# A nanobody against a DUF7344 domain protein

The target is a DUF7344 domain-containing protein from Halobacteriales, and the binder is a nanobody of 122 residues. All structures and binding changes described here are computed predictions, not measurements.

Target sequence: MERPPASATMDLSLEDALDCLSNKRRRHTIDIVDASDEPLSLSAVAERVAARQYDVDRDAVTGKQRKAVYTGLYQAHMGKLTAVDAVAFDERAKVLEPAENTAGLAHTLRWLRTQFSGGQRERPRP

Starting design: QVQLVETGGGLVQAGGSLRLSCAASGNTSGIYEMGWYRQAPGKQRELVAAITKRGVAIYADSVQGRFTISRDNAKNAVYLQMNSLTPEDTAVYFCNALVEDPGGPDGLTDYWGQGTQVTVSS

The predicted pose of the binder on its target:
């Protein structure tokens, strides 16, 4: 059993949290950043999100798949993630790090997935 | 900047085989993926085969089972073995490299070779 977070309540409205968590790429990004012991480049995050989105091993992610996720994360999702402190993003370095709400949102996602029958289903193999 | 040089094209009878080679030079450390595209007259350039940075091969449906892509990491080279060729395989074949571009809009930049003609006679 993992240690509970230092705070049980995030300084974040329910509406903003639900909006942030409504998109699959944003959810994958939060999980990836929360699980990482090191800052991650946007390219590294894009590759890992692409692996999950396209249901392939990381070593089978194509450049086309990674480009699509990279562009979507950078142009459509990064603003939403940073606005609620779901991740921190260094625009100049193109690097993501945990932010104030990363752990709380990741924990919330893990709990939410246990409440739905599809959330624990084994992913199809490539 | 990456430069790509293709060799191995030519004329071959249907049912025959050819092997294309592509060598990359210049700033090759950032190559994420290499592959082959082809363009027949009046058609758009289409993917034939690609090999990911970790060595996983991907093929267009039309060539699956007949073509094999491989790479030599020491030489920064990629090869396309083309077997059981048909006239529908006639095209200019282009080597492609996707190179890390962290400052760019999608994180990767395409580089292309000059193309090599493959002609399959009936």
């Amino acid at each position: 059993m993992e240690r509970p977070p230092a705070s049980a309540t995030m300084d974040l409205s329910l509406e903003d949290a639900l909006d942030c968590l409504s998109n699959k790429r944003r959810r994958h990004t939060i999980d990836i950043v929360d699980a990482s012991d090191e800052p991650l480049s946007l390219s590294a995050v894009a590759e890992r999100v692409a692996a999950r989105q396209y249901d392939v091993d990381r070593d089978a992610v194509t450049g086309k798949q990674r480009k699509a996720v990279y562009t979507g994360l950078y142009q459509a999702h990064m603003g939403k993630l940073t606005a609620v402190d779901a991740v921190a993003f260094d625009e100049r370095a193109k690097v993501l790090e945990p932010a104030e709400n990363t752990a709380g949102l990741a924990h919330t996602l893990r709990w939410l997935r246990t409440q739905f029958s599809g959330g624990q289903r084994e992913r199809p193999r490539p | 900047q990456v430069q790509l040089v293709e060799t191995g094209g030519g004329l071959v009878q249907a049912g025959g085989s050819l092997r294309l080679s592509c060598a990359a030079s210049g700033n090759t450390s950032g190559i994420y993926e290499m592959g082959w595209y082809r363009q027949a007259p009046g058609k758009q350039r289409e993917l034939v085969a690609a090999i990911t940075k970790r060595g996983v091969a991907i093929y267009a449906d039309s060539v699956q089972g007949r073509f094999t892509i491989s790479r030599d990491n020491a030489k920064n080279a990629v090869y396309l073995q083309m077997n059981s060729l048909t006239p529908e395989d006639t095209a200019v074949y282009f080597c492609n490299a996707l190179v890390e571009d962290p400052g760019g809009p999608d994180g990767l930049t395409d580089y292309w070779g000059q193309g090599t003609q493959v002609t399959v006679s009936s």

Residues are numbered sequentially along each chain, without an antibody numbering scheme. The starting design sets all three binding loops against a mostly helical patch. In CDR1, Y32 hydrogen bonds to target E47, and E33 to the backbone of target G63. In CDR2, K53 and R54 form salt bridges with target E47, while T52, V56 and I58 lie along target D59, A60 and T62. CDR3 covers target G63, R66, K67 and Y70, meeting the basic residues with both nonpolar and acidic side chains. Each mutant is made from the best design so far and compared with it.

## 1. Positions 106 and 108

Against the target, D to S at position 106 with L to P at position 108 makes for a far worse predicted binder. In CDR3, D106 rests against target K67, and L108 against target G63, R66 and K67. The mutant has no reliable pose, so its contacts are unknown. Proline may remove packing and constrain the loop, but its effect cannot be separated from the serine's.

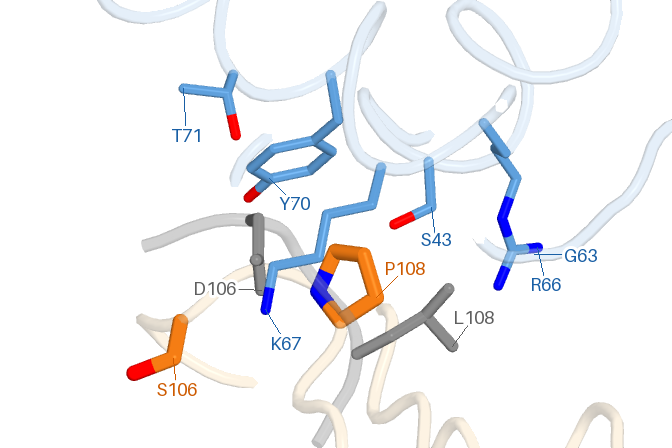
Binder D to S at position 106 and L to P at position 108 near target G63, R66 and K67, with old side chains gray, new ones orange and target residues blue. These views use one predicted model apiece and draw its polar contacts as dashes; some don't hold up in repeat predictions, and the text doesn't count them.

## 2. Positions 106 and 108

D to T at position 106 with L to K at position 108 is predicted to weaken binding greatly. The mutant cannot be placed with confidence. The swaps remove a negative charge and add a positive one beside target R66 and K67, so repulsion is a plausible cause.

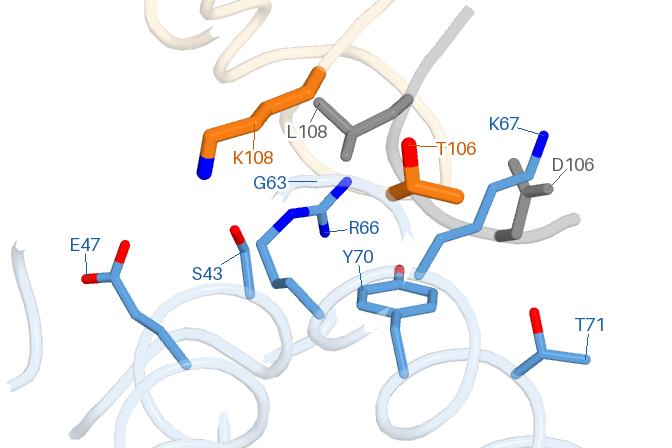
Binder D to T at position 106 and L to K at position 108 near target R66 and K67.

## 3. Positions 105 and 108

P to S at position 105 with L to F at position 108: a far worse predicted binder, with an uncertain pose. Binder P105 only grazes target Y70 and T71, so any contribution it makes may lie in stiffening CDR3. Phenylalanine keeps position 108 nonpolar but adds bulk, and either swap could be responsible.

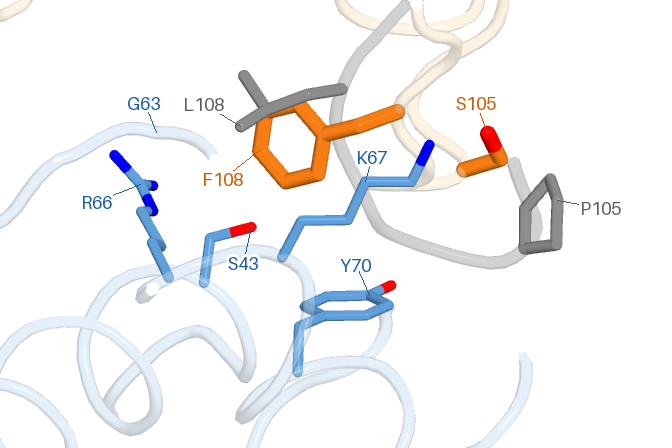
Binder P to S at position 105 and L to F at position 108 near target R66, K67 and Y70.

## 4. Position 58

Swapping I to T at position 58 is expected to leave the nanobody a weaker binder. Isoleucine packs against target T62, which the smaller, more polar threonine hardly reaches. Nearby in CDR2, T52 also loses its hydrogen bond to the backbone of target D59, which may account for part of the cost.

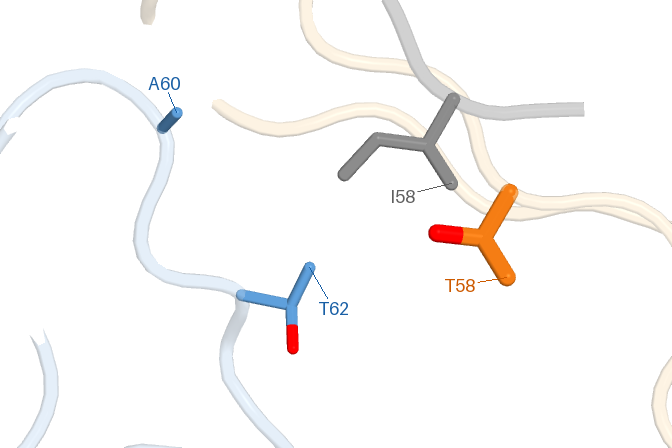
Binder I to T at position 58 near target A60 and T62.

## 5. Position 32

Against the best design so far, Y to N at position 32 likely loses heavily on predicted binding. This CDR1 tyrosine both hydrogen bonds to target E47 and lies against target G63 and R66. Asparagine is probably too short to do both jobs, though there is no dependable pose to confirm this.

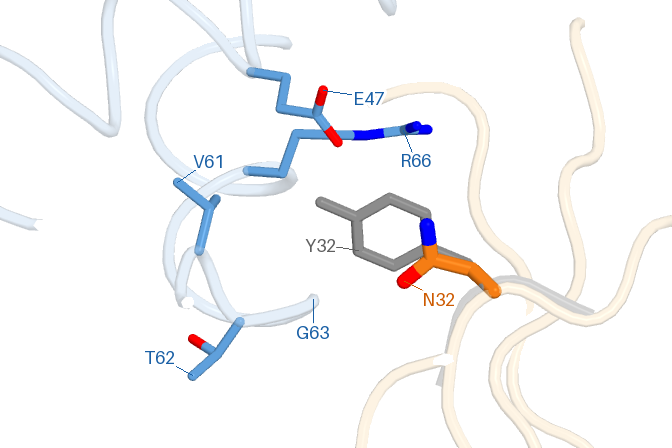
Binder Y to N at position 32, laid onto the earlier pose, near target E47, G63 and R66.

## 6. Position 56

V to A at position 56 makes for an essentially unchanged predicted binder. Valine in CDR2 touches target D59 and A60, whereas alanine keeps only A60. The backbone hydrogen bond from binder P102 to target Y70 also disappears. These contacts seem to matter little here, but the swap brings no clear gain and is not kept.

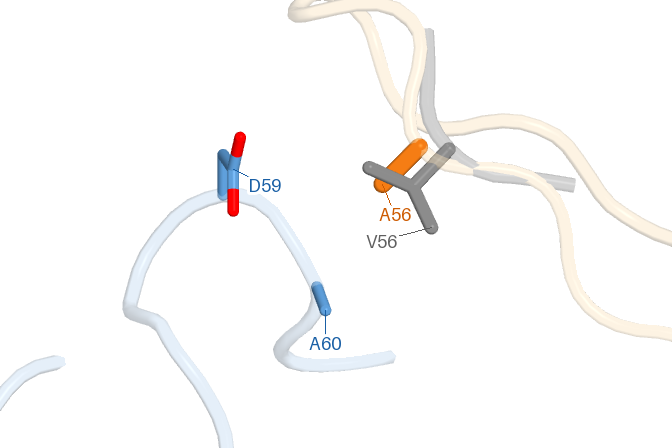
Binder V to A at position 56 near target D59 and A60.

## 7. Positions 104 and 108

G to Y at position 104 with L to F at position 108 sharply weakens computed binding. Binder G104 only brushes target Y70, and the mutant's contacts cannot be assigned. Tyrosine may crowd the loop or disfavor a backbone shape open to glycine, although neither swap is tested alone.

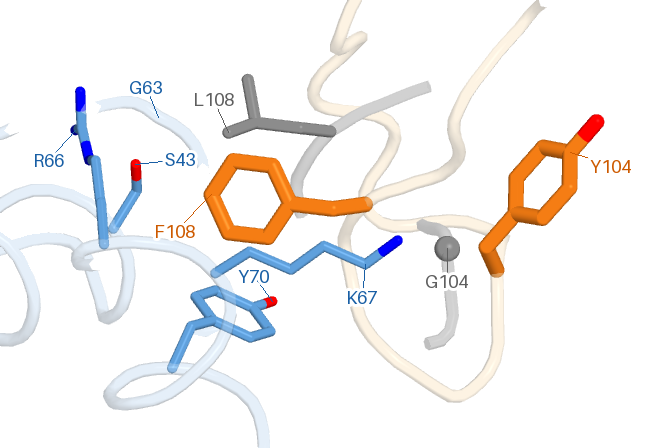
Binder G to Y at position 104 and L to F at position 108 near target R66, K67 and Y70.

## 8. Position 53

K to R at position 53: no appreciable change in predicted binding. Both side chains are long and positive, and both form a salt bridge from CDR2 to target E47. The lysine stays.

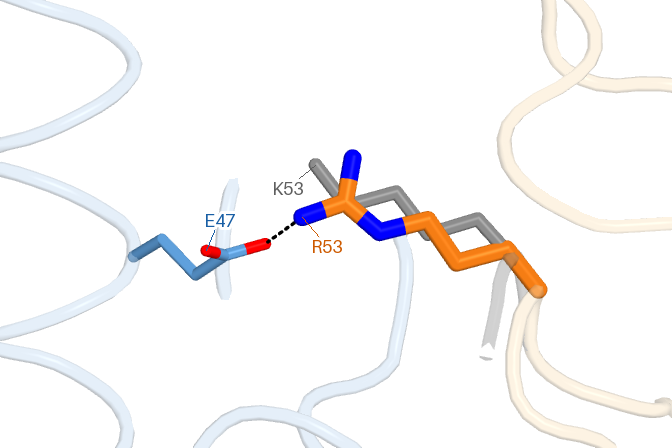
Binder K to R at position 53 near target E47.

## 9. Positions 100 and 108

Swapping E to L at position 100 and L to W at position 108 is expected to leave a much weaker binder. No trustworthy pose emerges. Leucine cannot replace the salt bridge between binder E100 and target R66, and tryptophan may be too large for the space beside target G63, R66 and K67. Either or both could matter.

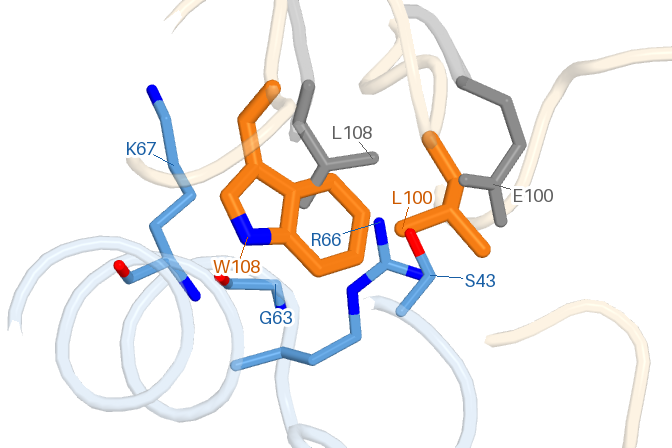
Binder E to L at position 100 and L to W at position 108, laid onto the earlier pose, near target R66 and K67.

## 10. Position 32

Against the best design so far, Y to V at position 32 likely loses by a wide margin on predicted binding. The pose is uncertain, but valine offers neither a hydroxyl for target E47 nor a ring to cover target G63 and R66. Together with the asparagine result, this suggests that a short side chain is insufficient, whether polar or nonpolar.

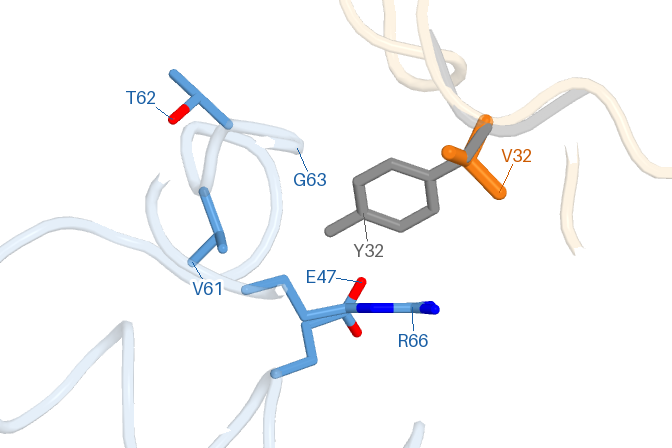
Binder Y to V at position 32, laid onto the earlier pose, near target E47, G63 and R66.

## 11. Positions 32 and 33

Y to F at position 32 with E to I at position 33 makes for a far worse modelled binder, with no reliable placement. The ring survives, but the groups that hydrogen bond to target E47 and the backbone of target G63 are gone. CDR1 therefore seems to depend on polar contacts, though the paired swaps do not show which matters more.

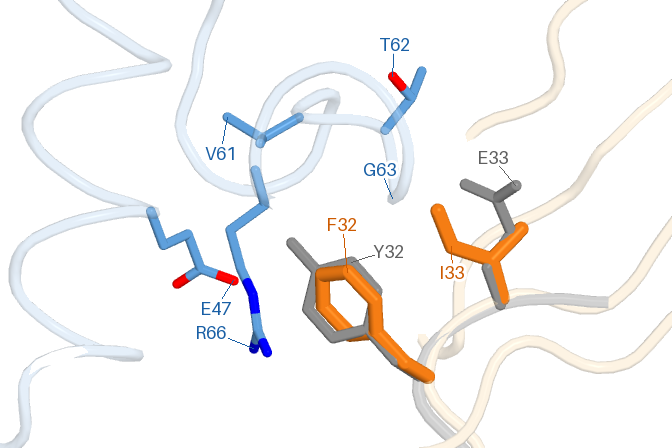
Binder Y to F at position 32 and E to I at position 33, laid onto the earlier pose, near target E47 and G63.

## 12. Positions 103 and 108

G to S at position 103 with L to F at position 108 improves predicted binding, and this mutant replaces the starting design as the best so far. Position 103 makes no lasting target contact before or after, and F108 covers target G63, R66 and K67 as leucine does. Binder L98 gains packing against target K67, while the hydrogen bonds from binder T52 to target D59 and from binder P102 to target Y70 are lost.

An aromatic face can suit the long hydrocarbon stems of arginine and lysine. Yet the same phenylalanine appears in mutants 3 and 7, which fare badly, so the accompanying swap seems to matter, perhaps through the shape of CDR3.

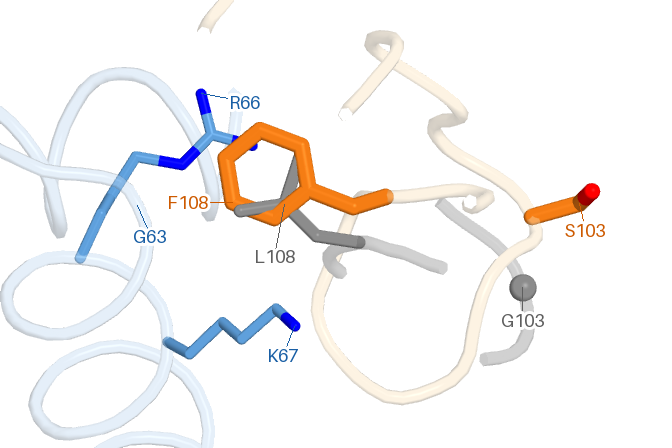
Binder G to S at position 103 and L to F at position 108 near target G63, R66 and K67.

## 13. Position 58

I to T at position 58: a better predicted binder, and the swap is carried forward. As in mutant 4, packing against target T62 dwindles to a light touch, so the contacts do not explain the gain. One difference is that binder T52 has already lost its hydrogen bond, so the swap may no longer carry that cost.

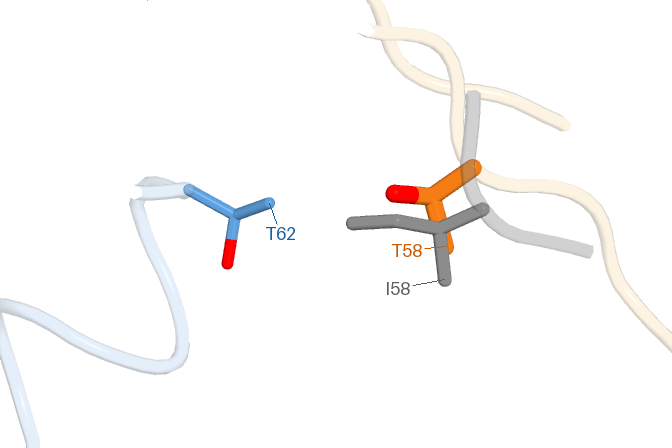
Binder I to T at position 58 near target T62.

## 14. Positions 52 and 104

Swapping T to H at position 52 and G to D at position 104 is expected to leave a far weaker binder. Binder T52 now only skims target D59, V61 and T62, as binder G104 does target Y70. Histidine may fit poorly in CDR2, or aspartate may disturb CDR3, but without a dependable pose the cause remains open.

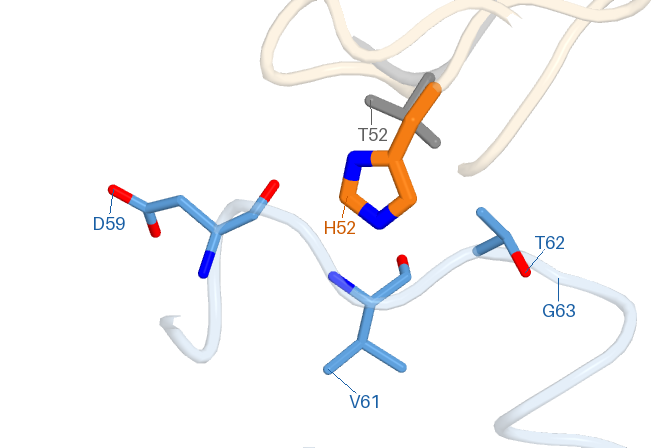
Binder T to H at position 52, laid onto the earlier pose, near target D59, V61 and T62.

## 15. Position 107

Against the best design so far, G to V at position 107 likely loses badly on predicted binding. The glycine hydrogen bonds through its backbone to target R66. The mutant's placement is uncertain, but a branched side chain could block that close approach or force the backbone into another shape.

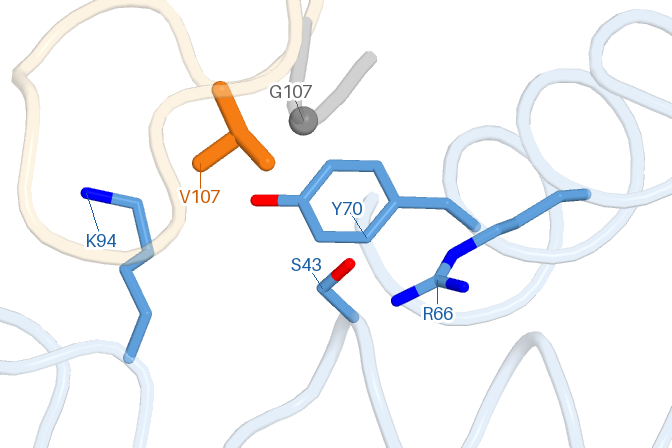
Binder G to V at position 107 near target S43, R66 and Y70.

## 16. Positions 56 and 104

V to A at position 56 with G to S at position 104 makes for a better predicted binder, and both swaps are kept. Local contacts hold steady, with alanine against target A60 and serine just brushing target Y70. Elsewhere, binder P102 gains packing against target K94, and binder R54 regains its salt bridge with target E47, although it also approaches the like charge of target R58.

The benefit may thus be indirect. The alanine swap alone is neutral in mutant 6, which hints at a role for serine, but the background has changed and neither swap can take sole credit.

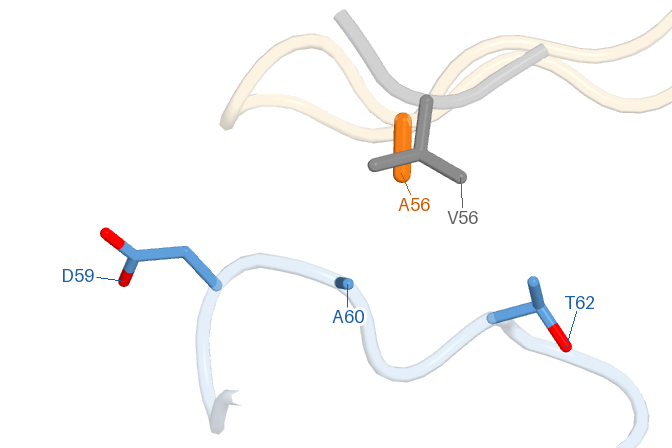
Binder V to A at position 56 near target D59, A60 and T62.

## 17. Position 52

T to S at position 52 is predicted to weaken binding severely, leaving no reliable pose. Threonine's faint contacts with target D59, V61 and T62 do not explain so large an effect. Serine keeps the hydroxyl and lacks only a methyl group, so threonine's branched shape may help to organize CDR2.

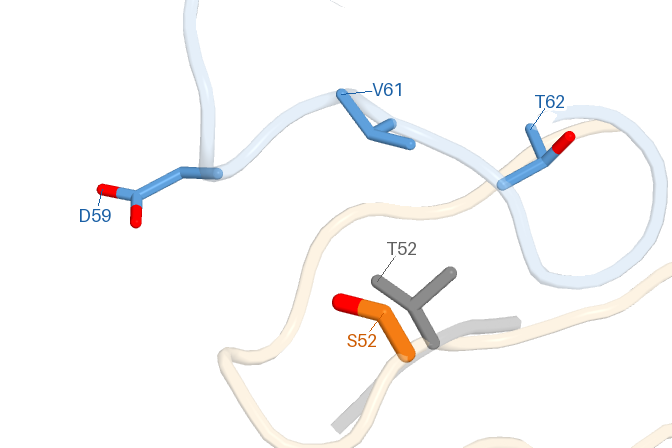
Binder T to S at position 52 near target D59, V61 and T62.

## 18. Positions 102 and 105

P to I at position 102 with P to N at position 105: a worse predicted binder, and neither swap is kept. Isoleucine preserves the packing against target K94 and adds a backbone hydrogen bond to it. Asparagine settles against target Y74, where proline only grazes target Y70, T71, Y74 and Q75. These added contacts do not explain the decline, which may reflect a more flexible CDR3 that costs more to order on binding.

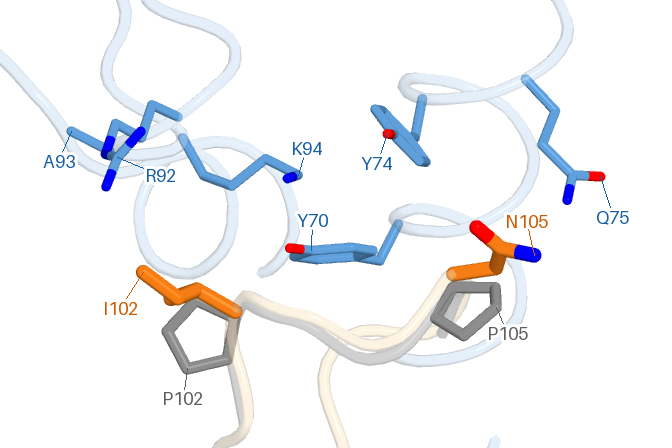
Binder P to I at position 102 and P to N at position 105 near target Y74 and K94.

## The final design and what the target wants

The best design overall is mutant 16, which is predicted to bind far better than the start and has a confidently modelled interface. It carries V to A at position 56, I to T at position 58, G to S at positions 103 and 104, and L to F at position 108.

Final design: QVQLVETGGGLVQAGGSLRLSCAASGNTSGIYEMGWYRQAPGKQRELVAAITKRGAATYADSVQGRFTISRDNAKNAVYLQMNSLTPEDTAVYFCNALVEDPSSPDGFTDYWGQGTQVTVSS

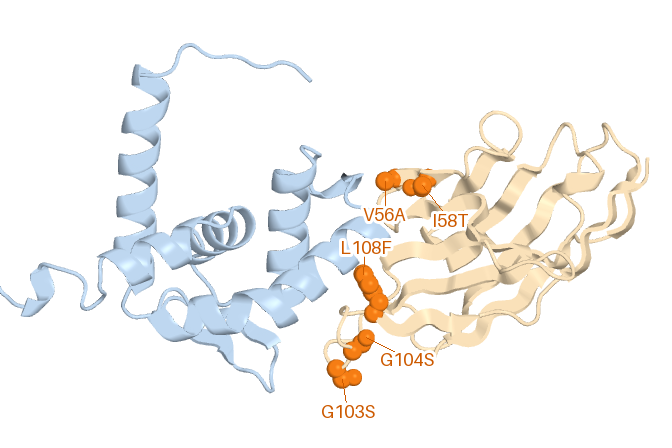
The whole final complex, with the target pale blue, the binder pale orange and the side chains that differ from the start as orange spheres.

In CDR1, the predictions favor tyrosine at position 32, which in the final design covers target G63 and hydrogen bonds to target E47 and the backbone of target V61. Beside it, they favor keeping E33 as a partner for the backbone of target G63. In CDR2, positively charged R54 pairs with target E47 and D59, and a small alanine at position 56 suffices against target A60. Threonine is favored at position 52 despite its light contact, while at position 58 it helps only in the design that already carries S103 and F108.

In CDR3, the predictions favor meeting target R66 and K67 with both charge and packing. Binder E100 supplies a salt bridge, G107 a backbone hydrogen bond, and L98, D106 and F108 the packing. Phenylalanine at position 108 is favored in company with serine at position 103, and a further serine fits at position 104.

The clearest things to avoid are short side chains at binder position 32, serine at position 52 and valine at position 107. Paired swaps also argue, less directly, against removing the polar groups of CDR1, replacing E100 or the CDR3 prolines, putting tyrosine or aspartate at position 104, and putting proline, lysine or tryptophan at position 108. Residues that hardly touch the target deserve care too, probably because they shape the loops that carry the interface.